# Side-chain replacements in a minibinder against an Aha1-like domain

The starting design was a helical minibinder of 75 residues, lying with its first and third helices against its target, the Activator of Hsp90 ATPase homologue 1/2-like C-terminal domain-containing protein from Promicromonospora. All structures and outcomes described here were computed rather than measured, and real binding may differ.

Target sequence: MNAKDYDLQVERDIDGAAGNVFDAFLAVYDEPLPDWVLHSERDLRVGGVWDITFRPPGADAFQEHRVFTAIDRPHRLEYSAAIHEAGGRTYETAVVLLITEAGDRSQAQLTQSGFPDEQTRDEFAAAWPDVLDLIPARITQ

Starting design: EPFNRFGLMGAMLKHLFELRGMSLEDQLASLAAFREKLARYVEENPDLTDDQRRIIAGMIDYYAEQYDRVARRLQ

Helix 1 supplied most of the interface. Its Phe6 and Met9 met target Phe62 and neighbouring nonpolar residues, Met12, Leu13 and Leu16 gathered around target Trp36, and Lys14 formed salt bridges with target Asp130 and Asp133. From helix 3, Ile55, Met59 and Tyr62 covered the target loop spanning Pro57 to Ala59. Each trial made replacements in the current lead, the best binder design up to that point.

## Trial 1. Positions 12 and 16

The Met12→Phe, Leu16→Met variant was predicted to bind far less avidly than the current lead. Phe12 kept target Trp36 but lost Pro57, while Met16 gave up leucine's contacts with target Pro34 and Trp36. Binder Leu13 also lost target Leu134. Both new residues were hydrophobic, so shape probably mattered, although their effects could not be separated.

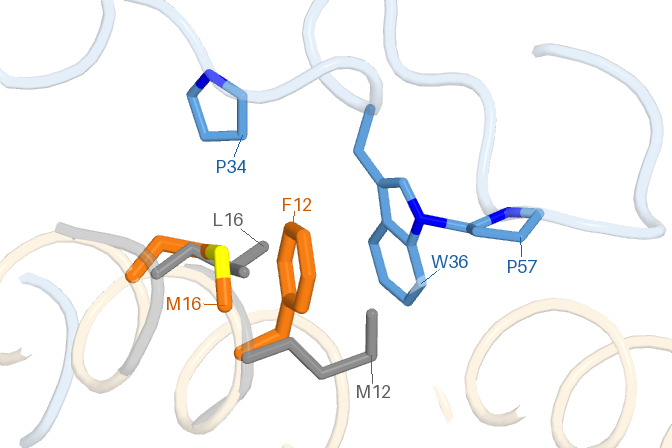
Met12→Phe and Leu16→Met near target Pro34, Trp36 and Pro57, with old side chains gray, new ones orange and target residues blue. The close-ups each come from a single predicted structure, whose polar contacts are dashed; the text counts only contacts that most of the models share.

## Trial 2. Position 58

For Gly58→Thr, in helix 3, the computed result was parity with the current lead. Threonine rested against target Pro57 and Gly58, which the binder's glycine had only grazed. The added contact brought no evident benefit and was not retained.

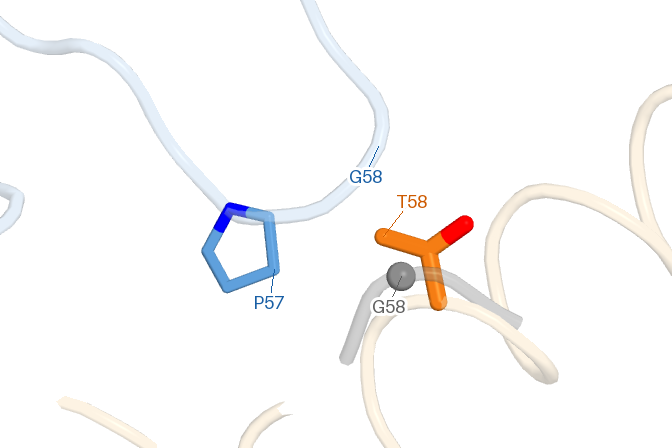
Gly58→Thr beside target Pro57 and Gly58.

## Trial 3. Positions 6 and 20

With Phe6→Met and Arg20→Lys, recognition of the target was expected to continue essentially unaltered. Methionine met the same target residues as phenylalanine (Phe62, Glu123 and Phe124), suggesting that an aromatic ring was dispensable there. Lys20 lost arginine's contact with target Pro32. Neither replacement was kept.

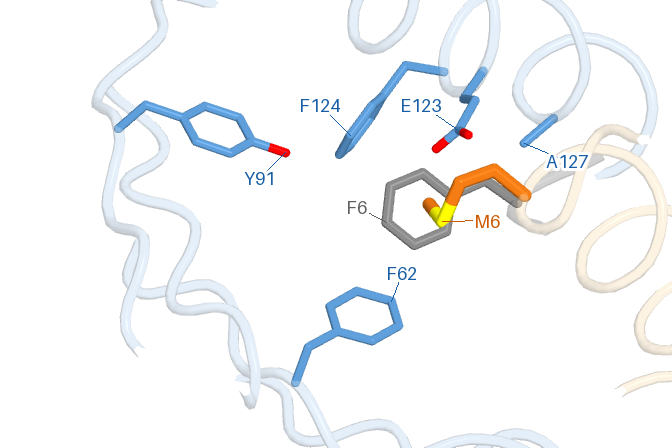
Phe6→Met near target Phe62, Glu123 and Phe124.

## Trial 4. Positions 13 and 20

Versus the current lead, Leu13→Lys with Arg20→Glu bound far worse in the model. The variant could not be placed reliably, so its contacts were unknown. Leu13 had lain among target Pro34, Trp36 and Leu134, where burying a charge would plausibly be costly, but the charge reversal near target Pro32 may also have contributed.

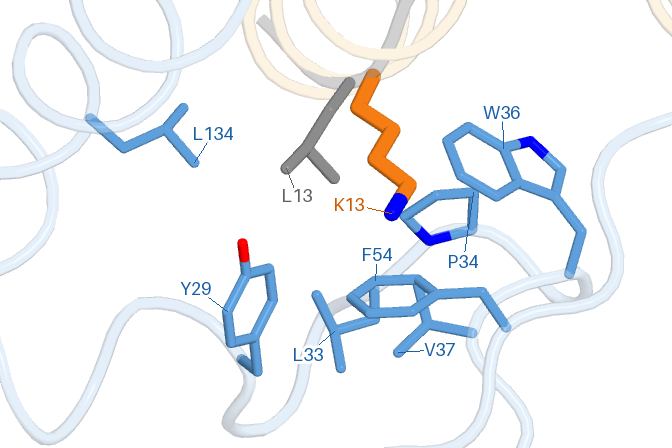
Leu13→Lys, laid onto the earlier design's pose, near target Pro34, Trp36 and Leu134.

## Trial 5. Positions 4 and 5

Once the binder acquired Asn4→Ser and Arg5→Leu, the complex was predicted to be more stable. In the loop preceding helix 1, Ser4 hydrogen-bonded to target Glu123, whereas asparagine had bonded to the backbone of Asp122. Arg5 had only brushed the target, but Leu5 settled against its Pro56, a suitable nonpolar partner. The backbones of binder residues 5 and 6 also bonded to target Glu123. Neither replacement could be credited alone, and both entered the current lead.

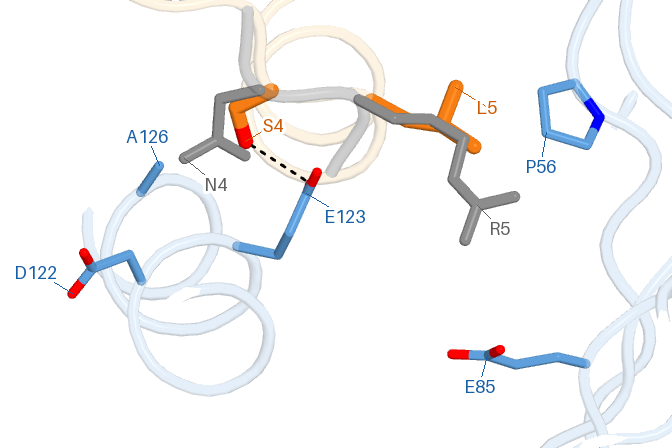
Asn4→Ser and Arg5→Leu near target Pro56, Asp122 and Glu123.

## Trial 6. Positions 10 and 20

The Gly10→Arg, Arg20→Leu variant appeared likely to bind far less avidly than the current lead. No dependable arrangement of the complex emerged. Gly10 had faced target Ala127 and Asp130, perhaps too closely to admit arginine, although the loss of Arg20 beside target Pro32 remained another possible cause.

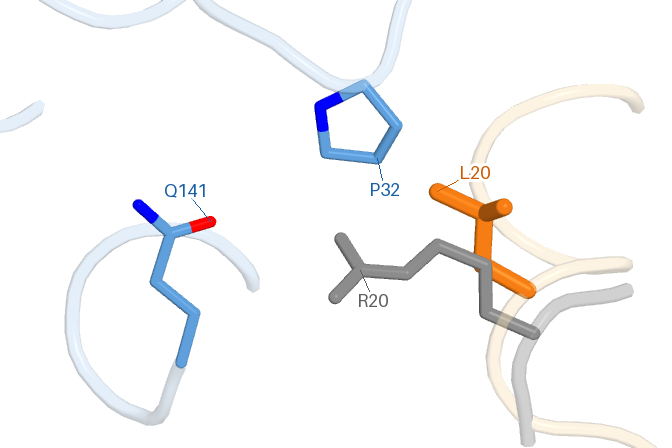
Arg20→Leu, laid onto the earlier design's pose, near target Pro32 and Gln141.

## Trial 7. Positions 12 and 58

For Met12→Ile with Gly58→Ile, the modelled result was a loss relative to the current lead. Ile58 touched target Pro57 and Gly58, as threonine had. Ile12, like Phe12, kept target Trp36 but lost Pro57, hinting that methionine's flexible chain was better able to span the two loops. New hydrogen bonds appeared elsewhere, but binder Leu5 and Ile55 lost target Pro56 and Ala59, respectively.

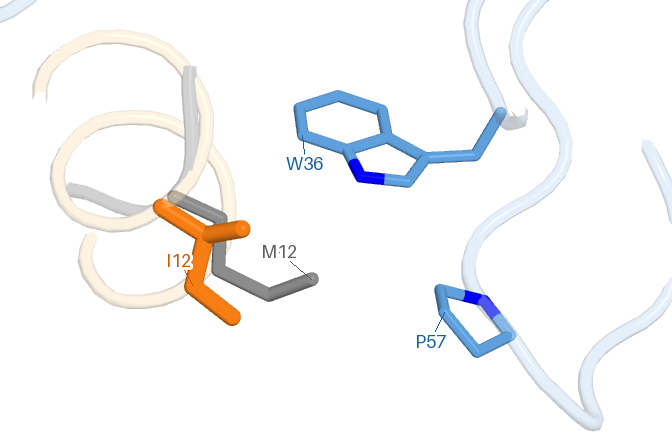
Met12→Ile near target Trp36 and Pro57.

## Trial 8. Position 10

With Gly10→Ala, recognition was predicted to improve. The new methyl group rested on target Ala127, which glycine had scarcely reached. It probably filled a small gap, and alanine also favors helix formation. Binder Leu16 regained target Trp36, while the hydrogen bonding to target Glu123 rearranged, leaving Ser4 bonded to its backbone. Ala10 was carried forward.

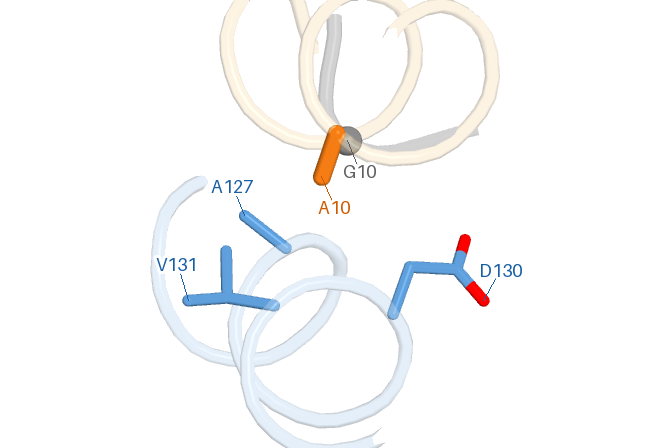
Gly10→Ala near target Ala127, Asp130 and Val131.

## Trial 9. Position 9

Against the current lead, Met9→Phe was computed to bind worse. Methionine had reached target Trp36, Phe54, Pro56 and Phe62, whereas phenylalanine kept only Pro56 and Phe62. Binder Leu5 and Met59 also lost target Pro56 and Pro57, respectively. The rigid ring apparently could not follow methionine into this hydrophobic site.

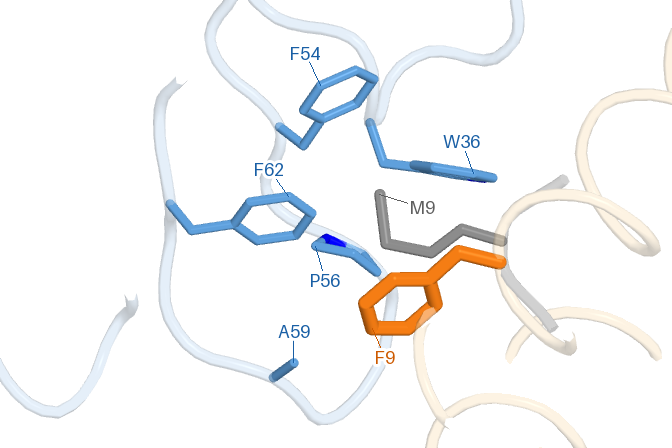
Met9→Phe among target Trp36, Phe54, Pro56 and Phe62.

## Trial 10. Positions 9 and 54

With Met9→Tyr and Arg54→Ser, the modelled complex was less stable. Tyr9 lost target Trp36 and Phe54, just as Phe9 had. In helix 3, Ser54 gave up only a marginal contact with target Gly58, making the aromatic ring the likelier cause.

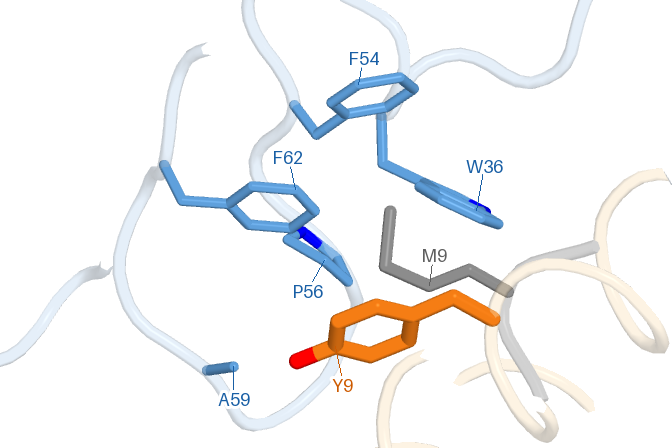
Met9→Tyr among target Trp36, Phe54, Pro56 and Phe62.

## Trial 11. Positions 16 and 54

The Leu16→Ala, Arg54→Gln variant was expected to bind about as well as the current lead. Ala16 kept target Pro34 but no longer reached Trp36, and Gln54 remained peripheral. A new salt bridge between binder Arg69 and target Asp35 may have compensated. The lead was unchanged.

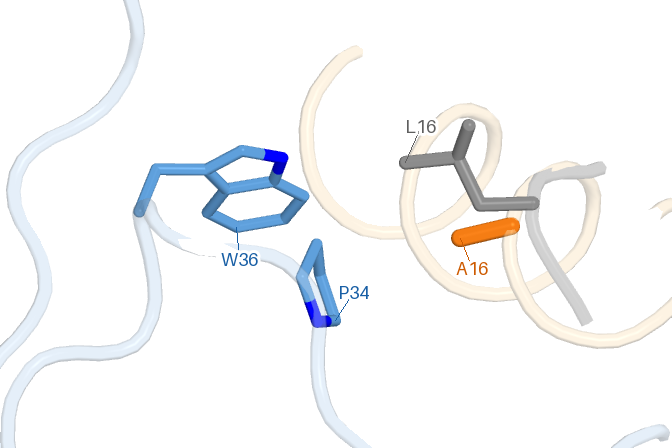
Leu16→Ala near target Pro34 and Trp36.

## Trial 12. Positions 3 and 4

For Phe3→Met with Ser4→Asn, the prediction was a large loss relative to the current lead. Met3 lost a faint contact with target Glu123, while Asn4 preserved serine's interactions with that residue. Farther away, binder Leu16 and Phe17 lost target Trp36 and Gln141, respectively. These modest changes did not explain the size of the loss.

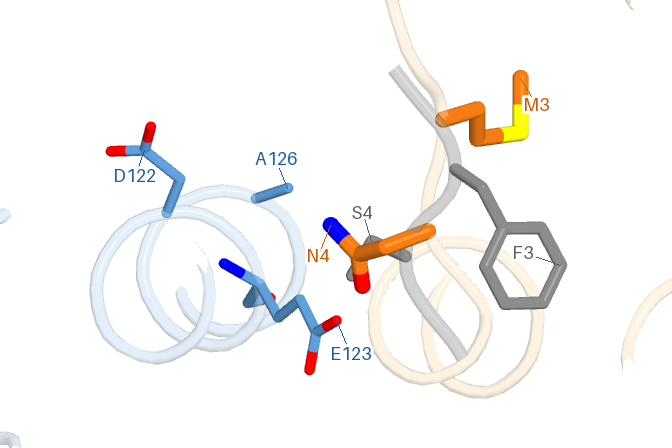
Phe3→Met and Ser4→Asn near target Asp122, Glu123 and Ala126.

## Trial 13. Positions 16 and 59

After Leu16→Trp and Met59→Ile, predicted recognition remained about the same. Trp16 spread along target Pro32, Leu33 and Pro34 but lost Trp36, while Ile59 maintained the contact with target Pro57. Position 16 thus seemed to accommodate very different sizes. Neither replacement was adopted.

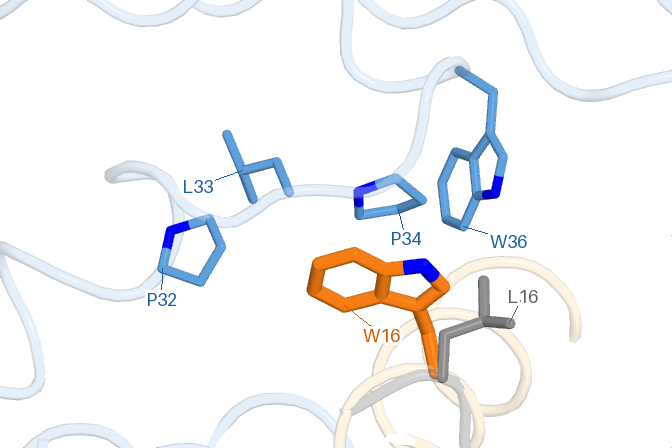
Leu16→Trp near target Pro32, Leu33, Pro34 and Trp36.

## Trial 14. Positions 17 and 19

Versus the current lead, Phe17→Ala with Leu19→Ala was predicted to bind better. Phe17 had covered target Leu134, Ala137, Arg138 and Gln141, whereas alanine only skimmed Leu134. Position 19 made no lasting contact in either form. Elsewhere, binder Leu5 gained target Ala59 and binder Tyr62 hydrogen-bonded to target Trp36. Removing bulk may have let the binder seat better, although neither replacement was tested alone. Both joined the current lead.

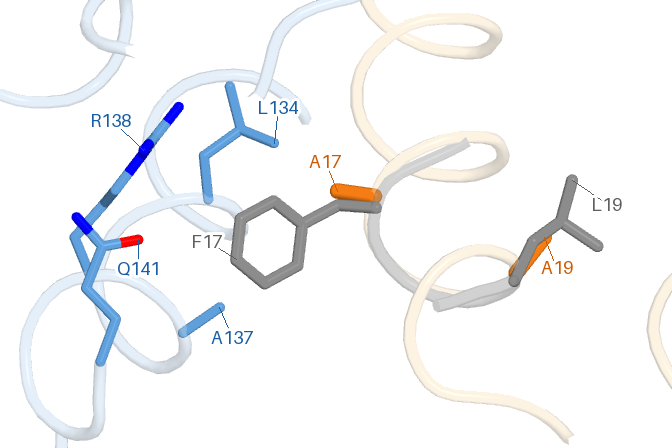
Phe17→Ala and Leu19→Ala, with target Leu134, Ala137, Arg138 and Gln141.

## Trial 15. Position 5

With Leu5→Met, the computed complex was about as stable as before. Methionine kept target Pro56 and exchanged Ala59 for Phe62, apparently an even trade between nonpolar contacts. Leucine was retained.

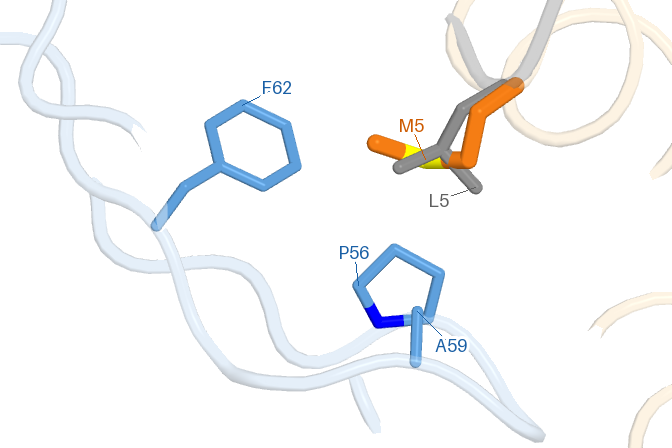
Leu5→Met near target Pro56, Ala59 and Phe62.

## Trial 16. Positions 9 and 13

The Met9→Phe, Leu13→Ile variant was predicted to bind far less avidly than the current lead. Phe9 kept target Trp36 this time but again missed Phe54, and binder Leu5 and Met59 lost their hold on the target's Pro56–Ala59 loop. Ile13 preserved leucine's contacts and added target Val37. Phe9 had already been unfavorable alone, while isoleucine's share remained uncertain.

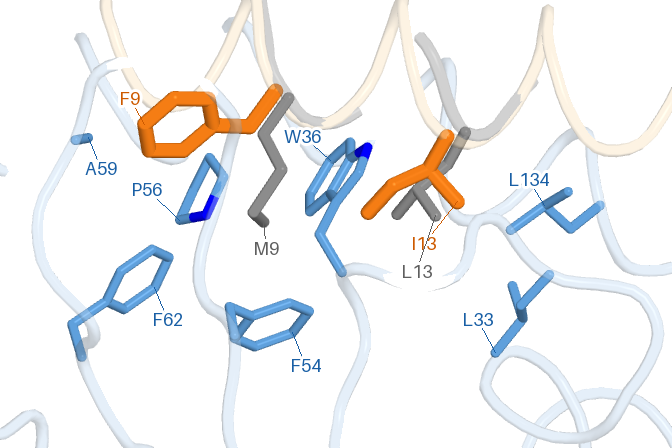
Met9→Phe and Leu13→Ile near target Trp36, Phe54, Pro56 and Phe62.

## The resulting design and the target's preferences

The best design came from trial 14 and carried Asn4→Ser, Arg5→Leu, Gly10→Ala, Phe17→Ala and Leu19→Ala. It was predicted to bind far better than the starting design, with a confidently modelled interface.

Final design: EPFSLFGLMAAMLKHLAEARGMSLEDQLASLAAFREKLARYVEENPDLTDDQRRIIAGMIDYYAEQYDRVARRLQ

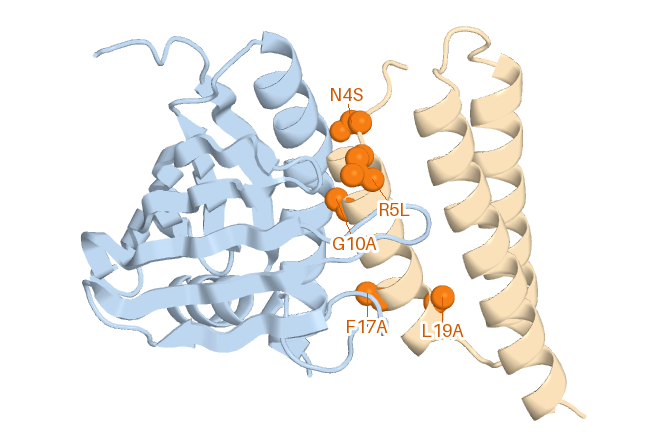
The whole final complex, with the target pale blue, the binder pale orange and side chains differing from the start as orange spheres.

The predictions favored a largely hydrophobic helix 1 with closely fitted side chains. At its centre, flexible Met9 reached target Phe54, Met12 spanned target Trp36 and Pro57, and Leu13 met target Pro34 and Trp36. Position 10 favored a small alanine opposite target Ala127. Position 5 accepted leucine or methionine, and position 6 phenylalanine or methionine. The favored design also had serine at 4 and alanines at 17 and 19, each introduced as part of a pair. Lys14's salt bridges and the helix 3 contacts of Ile55 and Tyr62 completed the interface, although these residues were never varied. Positions 16, 54, 58 and 59 tolerated some replacements without gain.

The clearest thing to avoid was an aromatic ring at position 9. With less certainty, because the replacements were paired, the predictions also disfavored phenylalanine or isoleucine at 12, lysine at 13, arginine at 10, loss of the positive charge at 20, and methionine at 3 combined with asparagine at 4.